Scientist: The target is a stanniocalcin-like protein from Mytilus, possibly a single domain of it: MTPLRYNMQDVRSECTDWAHNGTCDFYDCFEQRFPCGSSGYALGYGGKYCRKFQQPQFRSLFNAAGQVFLDKMSKCEMDAVLPFYEQQSITCSAEYDMVFKHQEDCYIQSGYCDVVLE

The starting binder is a nanobody, numbered sequentially along its chain: QVQLVESGGGLVQPGGSLRLSCAASRSISGTLFVGWYRQAPGKERESVASHGLGDMIFYADSVKGRFTISRDNAKNTVYLQMNSLKPEDTAVYYCTTHRAGRREKSWGQGTQVTVSS

Computed backbone of the complex, before any changes:
């Protein structure tokens, strides 16, 4: 059972802008508002993979269309958890479950059909 | 289009283990996402585990620490190792894939797992 967390800071427009722009710093804002810790979604998952998708070593495995796909994936996942950031309380597992259930839709919305893998 | 065949299901006592296999009819190296779902009688199908891009692995909260998803591209097979099984794990388990260039995902026919004394 995952305990409730109440907000520790107000919603900041800078942080919502980061989510809309696909900027990984959104996850630091999320953690500051809802300190779920290293086992929570923002630090343990969302932020981790957002930053992995920005690493030059990882991006170089993809062509131009694939790199656009990576950016769209990051934004799609932030859009999925942004409503939790805007609430007054959350459970620290709910964001993970939402992204888990939504990730296939994000693959589709982000244009994986144009990605070349071999 | 890829055909998926699940196997490894069966009847097991609580606390036991099973390893599910999902054999693919074509190479899975072009697959961006593989996943396991389950459906118990009278319930909606739910996601159990997935292995996605960048080795992004998800587990449902109810199975974390007990189940492990893996894939063997050389054998075109996806696995679900299920340990410490509980009666609430009883369901038909399905594997699925999302291949690059395909809009719809592929599903197997399912394999029954029953956890009961």
């Amino acid at each position: 059972m995952t305990p409730l967390r109440y907000n520790m800071q107000d919603v900041r427009s800078e942080c919502t802008d980061w989510a809309h722009n696909g900027t990984c710093d959104f996850y630091d804002c999320f953690e500051q508002r809802f300190p779920c810790g290293s086992s929570g979604y923002a630090l343990g998952y969302g932020g981790k993979y957002c930053r992995k998708f920005q690493q030059p070593q990882f991006r170089s495995l993809f062509n131009a269309a694939g790199q656009v796909f990576l950016d769209k994936m990051s934004k799609c996942e932030m859009d999925a958890v942004l409503p939790f950031y805007e609430q007054q309380s959350i459970t620290c597992s709910a964001e993970y479950d939402m992204v888990f259930k939504h990730q296939e839709d994000c693959y589709i919305q982000s244009g994986y059909c144009d990605v070349v893998l071999e | 289009q890829v055909q998926l065949v699940e196997s490894g299901g069966g009847l097991v006592q609580p606390g036991g283990s099973l390893r599910l296999s999902c054999a693919a009819s074509r190479s899975i190296s072009g697959t961006l996402f593989v996943g396991w779902y389950r459906q118990a009688p009278g319930k909606e199908r739910e996601s159990v585990a997935s292995h996605g891009l960048g080795d992004m692995i998800f587990y449902a909260d109810s199975v974390k620490g007990r189940f492990t998803i893996s894939r063997d591209n050389a054998k075109n097979t996806v696995y679900l190792q299920m340990n410490s099984l509980k009666p609430e794990d009883t369901a038909v388990y399905y594997c699925t894939t999302h291949r690059a260039g395909r809009r719809e995902k592929s599903w197997g026919q399912g394999t029954q797992v029953t956890v009961s004394s």

Colleague: All structures and binding effects here are computed predictions, not measurements.

Scientist: I'm worried His98Leu, in the binder's CDR3, might wreck binding. Should I be?

Colleague: No, it should greatly enhance it. His98 lies against the target's Glu104, Ile108 and Tyr112 and hydrogen bonds to that tyrosine. Leucine gives these up for contact with the target's Tyr107. Fewer contacts hardly explain the gain, though a nonpolar side chain may be easier to bury here. This variant becomes the running best.

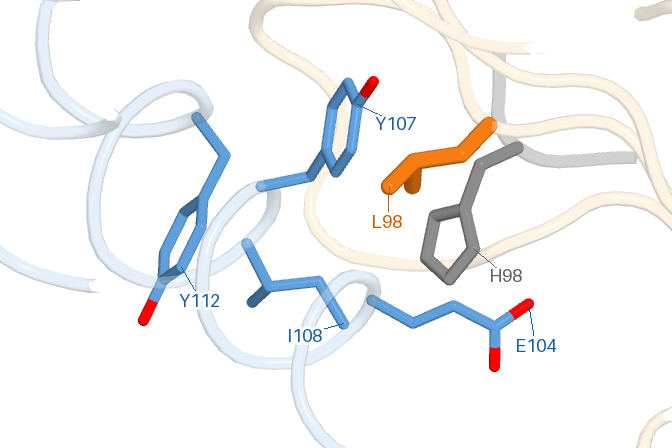
His98Leu with target Glu104, Tyr107, Ile108 and Tyr112, showing the old side chain in gray, the new in orange and target residues in blue. In every panel, a dashed line is a polar contact in that particular model; the discussion ignores those that don't recur across predictions.

Scientist: Evaluate Phe58Val + Leu98Val: better binder, worse binder, or equivalent?

Colleague: A much worse binder, by prediction. In CDR2, Phe58 spans the target's Tyr45, Tyr96, Val99, Phe100 and Gln103. The shorter valine misses Val99 and Gln103, and binder residues 57 and 59 lose their backbone hydrogen bonds. Val98 adds contact with the target's Glu104 and Ile108. I suspect a loosened CDR2, but this step can't separate the mutations.

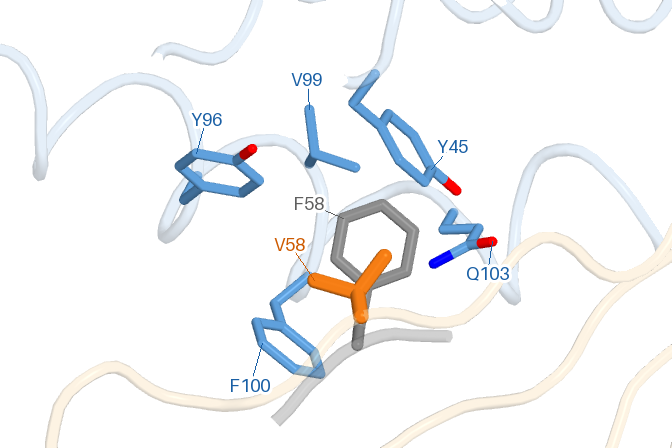
Phe58Val with target Tyr45, Tyr96, Val99, Phe100 and Gln103.

Scientist: What does Arg102Ala do to binding?

Colleague: It's predicted to weaken it sharply. Neither residue keeps a steady contact with the target at this CDR3 position, so there's no direct explanation. Elsewhere, the binder's Phe33 loses the target's Gln103, and CDR2 loses some packing and a backbone hydrogen bond. The arginine may support the binding shape indirectly, and it stays.

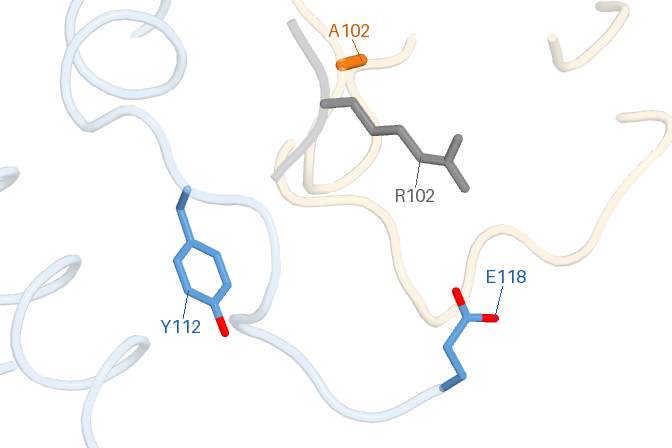
Arg102Ala with target Tyr112 and Glu118.

Scientist: True or false: Leu53Met + Leu98Phe + Gly101Arg would outperform the running best in binding the target.

Colleague: True, and by a wide predicted margin. In CDR2, Met53 stays among the target's Phe53, Phe62, Phe69 and Tyr107, trading Leu70 and Met73 for Tyr112. Phe98 extends beyond the target's Tyr107 to Glu104, Ile108, Tyr112 and Cys113. Where Gly101 only grazed the target's Tyr112, arginine forms a salt bridge with Glu118 and a backbone hydrogen bond with Cys113.

Broader packing and charge pairing could both help, though no single mutation can take the credit. All three enter the running best.

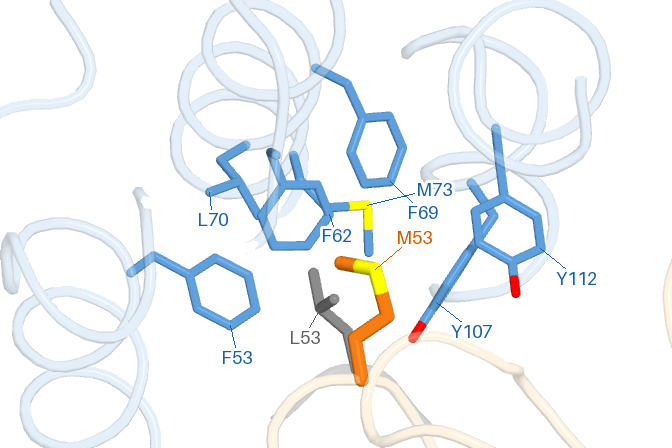
Leu53Met with target Phe53, Phe62, Phe69, Leu70, Met73, Tyr107 and Tyr112.

Scientist: Could Phe58Trp wreck binding? Should I worry?

Colleague: Yes, binding is predicted to worsen greatly. Of the binder phenylalanine's partners, tryptophan keeps only the target's Phe100. The binder's Tyr59 and Lys64 also let go of the target's Tyr96. The larger, rigid ring system probably can't settle into the same space, so extra bulk buys less contact.

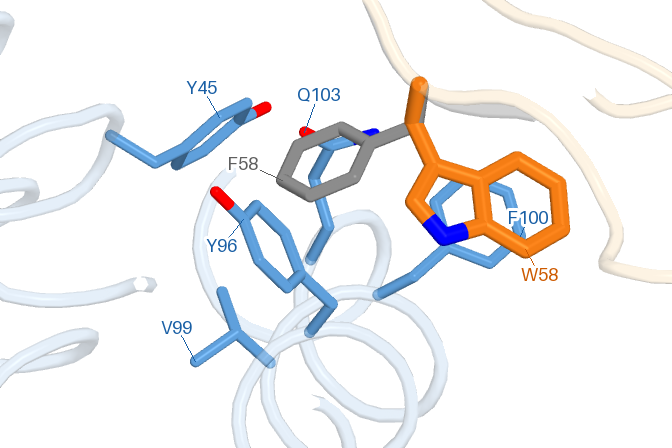
Phe58Trp with target Tyr45, Tyr96, Val99, Phe100 and Gln103.

Scientist: How does Met56Pro + Phe98Leu rate: better, worse, or equivalent?

Colleague: Far worse, in the prediction. CDR2's Met56 rests on the target's Tyr45, Tyr49 and Phe53, whereas proline reaches only Tyr49 and constrains the backbone. Leu98 loses the target's Tyr112 and Cys113. Both mutations shrink the covered surface, so either could be responsible.

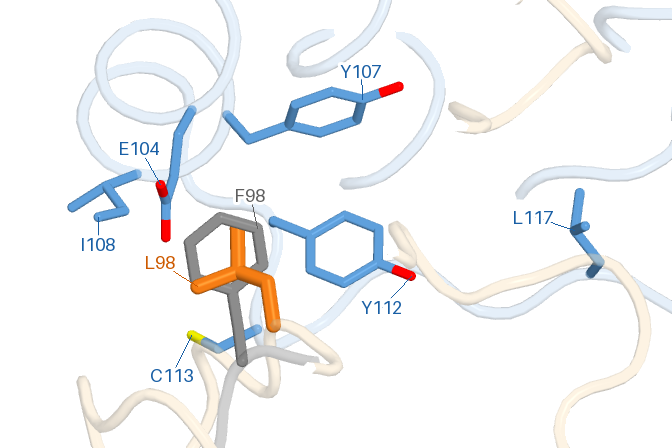
Phe98Leu with target Glu104, Tyr107, Ile108, Tyr112, Cys113 and Leu117.

Scientist: What happens to binding with Leu32Ala + Phe33Tyr, in CDR1?

Colleague: It's expected to weaken considerably. Leu32 only brushes the target, while Ala32 sits against the target's Tyr107 and Tyr112. Tyr33 gains a hydrogen bond to the target's Glu104 but loses Phe33's packing and backbone bond with Tyr112. The binder's framework Tyr37 also loses its own bond to Glu104, so the new bond may merely replace an existing one.

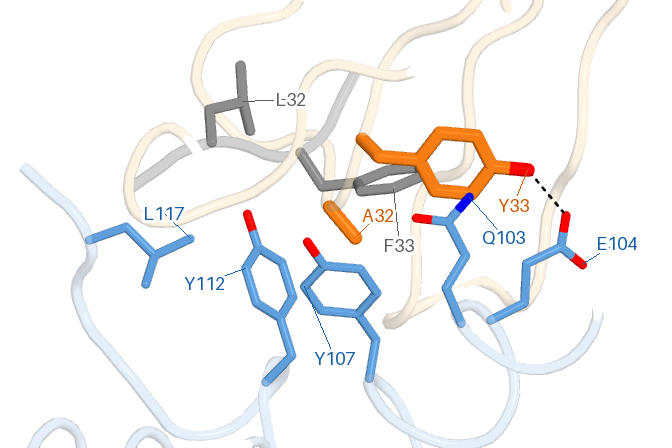
Leu32Ala and Phe33Tyr with target Gln103, Glu104, Tyr107, Tyr112 and Leu117.

Scientist: True or false: Arg99Gly would bind better than the running best.

Colleague: False, it's predicted to underperform. This CDR3 arginine only skims the target's Cys113 and Leu117, and glycine still skims Leu117. The binder's Ile57 even gains a backbone hydrogen bond to the target's Tyr96. The contacts don't explain the decline; perhaps glycine leaves the loop too flexible.

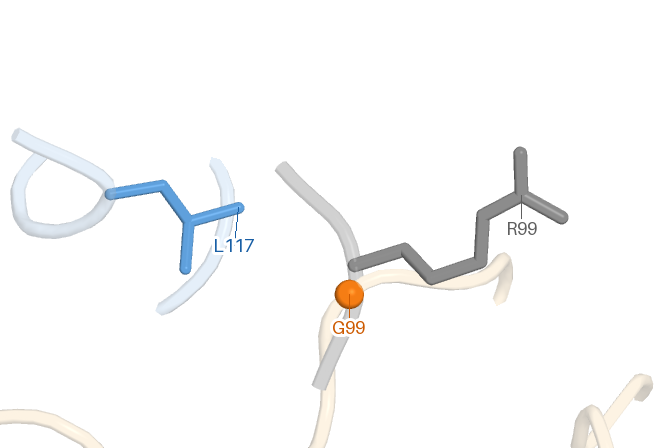
Arg99Gly with target Leu117.

Scientist: I'm worried about Leu32Tyr. Should I be?

Colleague: Yes, predicted binding drops steeply. Leu32 lies at the fringe of the target's Tyr112 and Leu117, and with tyrosine no reliable binding arrangement emerges. The ring may crowd the interface or disturb CDR1, but there are no trustworthy new contacts to check that against.

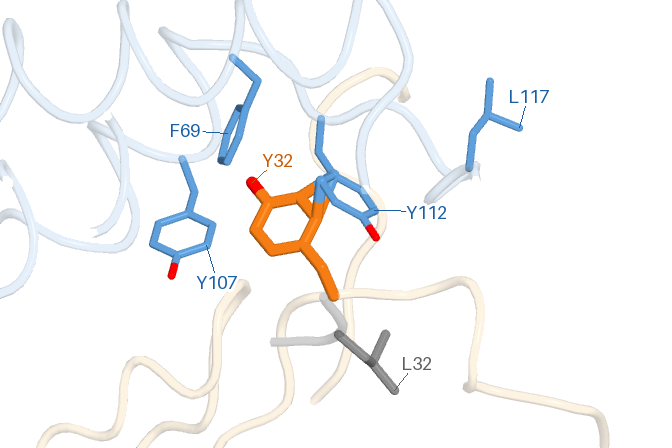
Leu32Tyr with target Phe69, Tyr107, Tyr112 and Leu117.

Scientist: Evaluate Phe33Tyr + Tyr59Leu + Ala100Gly: better, worse, or equivalent?

Colleague: Much worse, as modelled, and the variant's placement is uncertain. In the running best, Phe33 covers the target's Gln103, Glu104, Tyr107 and Tyr112, Tyr59's backbone bonds to the target's Tyr96, and Ala100 touches the target's Leu117. All three CDRs change at once, so I can't assign the blame.

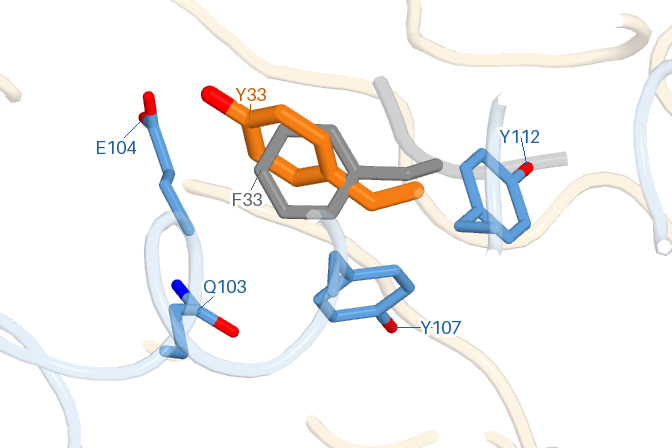
Phe33Tyr with target Gln103, Glu104, Tyr107 and Tyr112, the variant laid onto the earlier design's pose.

Scientist: What does Phe58Pro do to binding?

Colleague: It weakens predicted binding severely, leaving no dependable model of the complex. Proline is too short to replace a ring stretching across the target's Tyr45, Tyr96 and Phe100. It may also distort the backbone just before the binder's Tyr59, which hydrogen bonds to Tyr96.

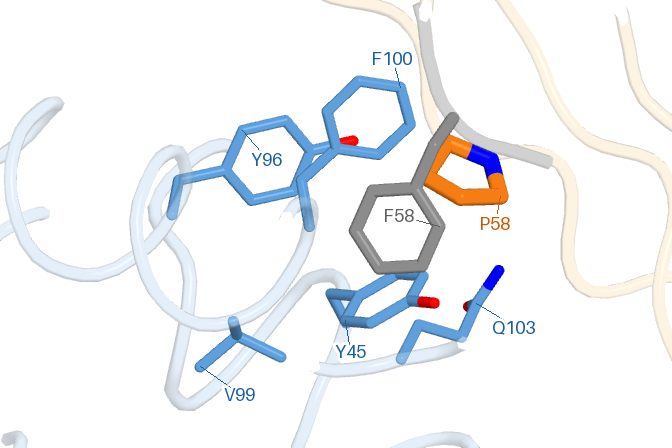
Phe58Pro with target Tyr45, Tyr96, Val99, Phe100 and Gln103.

Scientist: True or false: Arg99Ser + Lys105Thr would beat the running best.

Colleague: False, it's predicted to fall far behind, with no convincing fit to the target. CDR3's Lys105 forms a salt bridge with the target's Glu104, which neutral threonine cannot do. That's a plausible cause, but replacing the binder's Arg99 was already unfavorable with glycine, so both mutations may contribute.

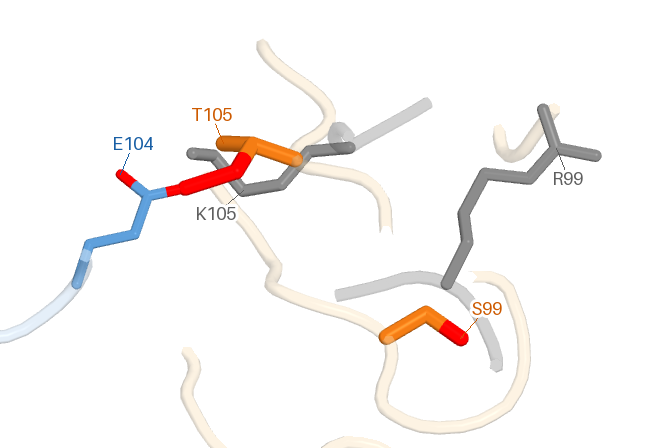
Arg99Ser and Lys105Thr with target Glu104.

Scientist: Should I worry that Gly54Gln + Asp55Tyr + Phe58Val might wreck binding?

Colleague: Yes, a large loss is predicted, and the new contacts can't be determined. The binder's Gly54 and Asp55 make backbone hydrogen bonds to the target's Lys52 and Tyr49, respectively. Such bonds depend on loop shape, which larger side chains could alter. Valine also shortens the binder's reach at 58, so several causes are possible.

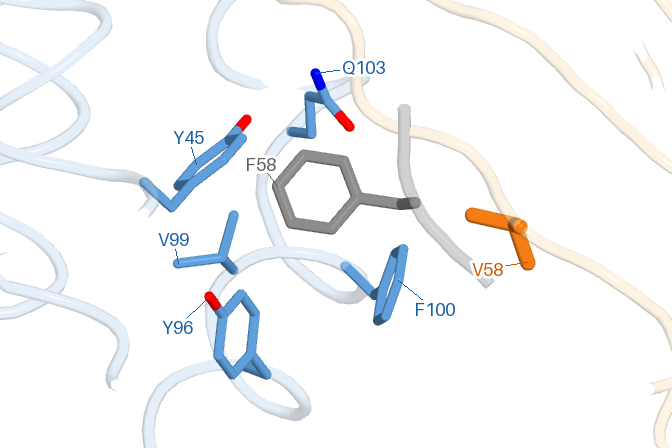
Phe58Val with target Tyr45, Tyr96, Val99, Phe100 and Gln103.

Scientist: Evaluate Phe33Tyr alone: better binder, worse binder, or equivalent?

Colleague: A much worse binder, computationally. The ring still meets the target's Gln103, Glu104 and Tyr107 but loses its packing and backbone bond with Tyr112. The binder's Thr31 also loses its bond to Tyr112, and Phe98 leaves the target's Cys113. This step isolates the added hydroxyl, which seems to unsettle the surrounding contacts. It might account for much of the loss in both earlier Tyr33 combinations.

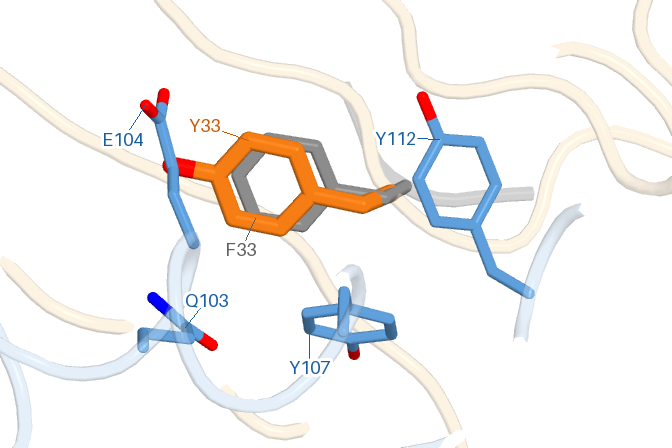
Phe33Tyr with target Gln103, Glu104, Tyr107 and Tyr112.

Scientist: What does Gly54Leu do to binding?

Colleague: It's expected to weaken it greatly, and the binder finds no credible position. Gly54 holds the target's Lys52 through its backbone. Glycine fits tight spaces and allows backbone angles other residues resist, and CDR2 may need either property here.

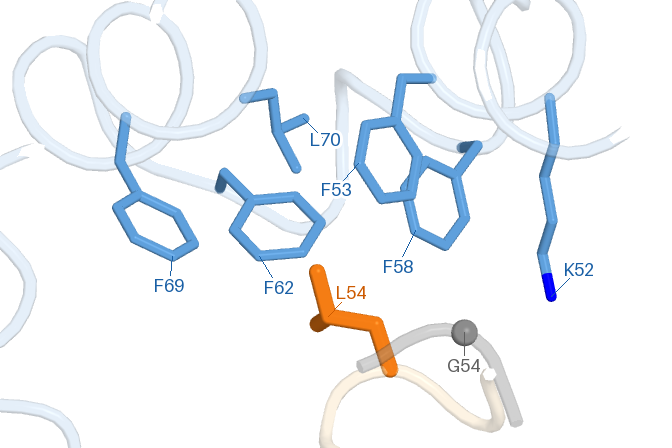
Gly54Leu with target Lys52, Phe53, Phe58, Phe62, Phe69 and Leu70.

Scientist: True or false: Thr31Leu + Gly54Pro + Tyr59Met would outperform the running best.

Colleague: False, it's predicted to do far worse, and the binder shifts on the target. Pro54 trades the backbone bond to the target's Lys52 for packing on the target's Phe53, Phe58 and Phe62. CDR1's Leu31 loses threonine's hold on the target's Phe62 and Tyr112, and Met59 loses the bond to the target's Tyr96. The new hydrophobic contacts apparently can't make up for the displaced backbone bonds.

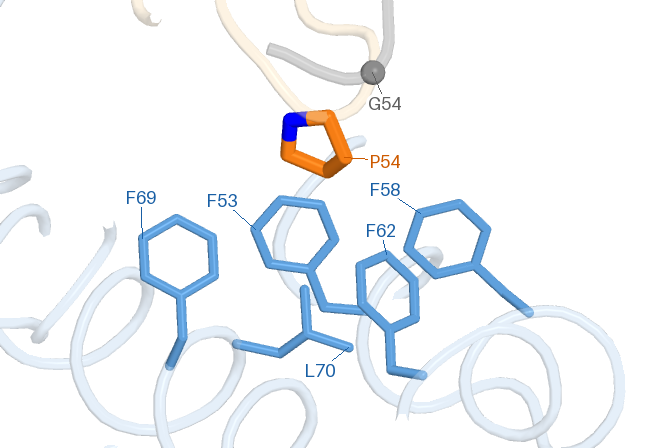
Gly54Pro with target Phe53, Phe58, Phe62, Phe69 and Leu70, the old binder laid onto the new pose.

Scientist: I'm worried Thr31Arg + Phe58Met might wreck binding. Should I be?

Colleague: No, it should enhance it. Arg31 retains contact with the target's Phe62 and the backbone bond to Tyr112, and its long side chain also reaches Leu61. Met58 keeps the target's Tyr45, Tyr96, Val99 and Phe100, exchanging Gln103 for Tyr41, while the binder's Ala60 gains contact with Phe100. Methionine may offer reach and flexibility that valine, proline and tryptophan can't combine, though neither mutation is tested alone. Both join the running best.

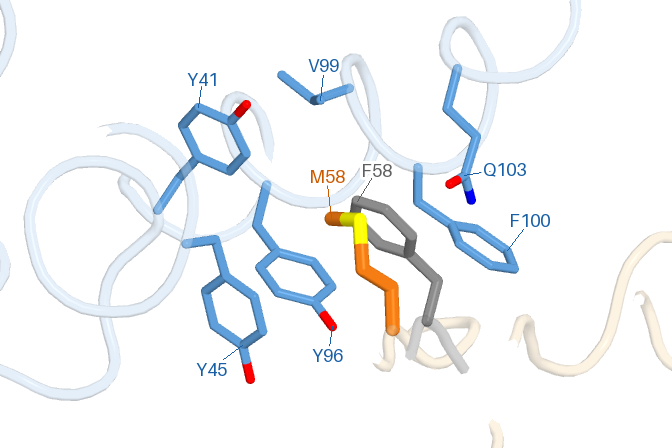
Phe58Met with target Tyr41, Tyr45, Tyr96, Val99, Phe100 and Gln103.

Scientist: Which design comes out best overall?

Colleague: That one, with a confidently modelled interface and far better predicted binding than the start. It carries Thr31Arg + Leu53Met + Phe58Met + His98Phe + Gly101Arg: QVQLVESGGGLVQPGGSLRLSCAASRSISGRLFVGWYRQAPGKERESVASHGMGDMIMYADSVKGRFTISRDNAKNTVYLQMNSLKPEDTAVYYCTTFRARRREKSWGQGTQVTVSS

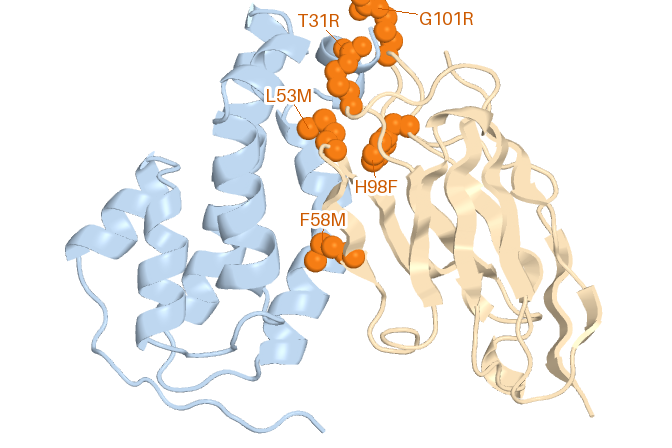
The final complex, with the target in pale blue, the binder in pale orange and side chains that differ from the start as orange spheres.

Scientist: So what does this target want from a binder?

Colleague: The predictions favor well-fitted hydrophobic side chains on its aromatic-rich helices. Around the target's Tyr107 and Tyr112, the best design uses Phe33, Met53 and Phe98. Against the target's Tyr45 and its neighbors it uses Met56 and Met58, with phenylalanine also workable at 58.

They also favor positive partners for the target's acidic residues: binder Lys105 for Glu104 and Arg101 for Glu118. Backbone hydrogen bonds from binder positions 31, 33, 53, 54, 55, 59 and 101 complete the interface, with arginine at 31 and glycine at 54. Several of these preferences rest on combined mutations, so their individual worth is uncertain.

In the binder, the predictions argue against tyrosine at 32 or 33, replacing Gly54, and a short or oversized side chain at 58. They also discourage trimming Arg99 or Arg102, which appear to matter despite having little direct contact with the target.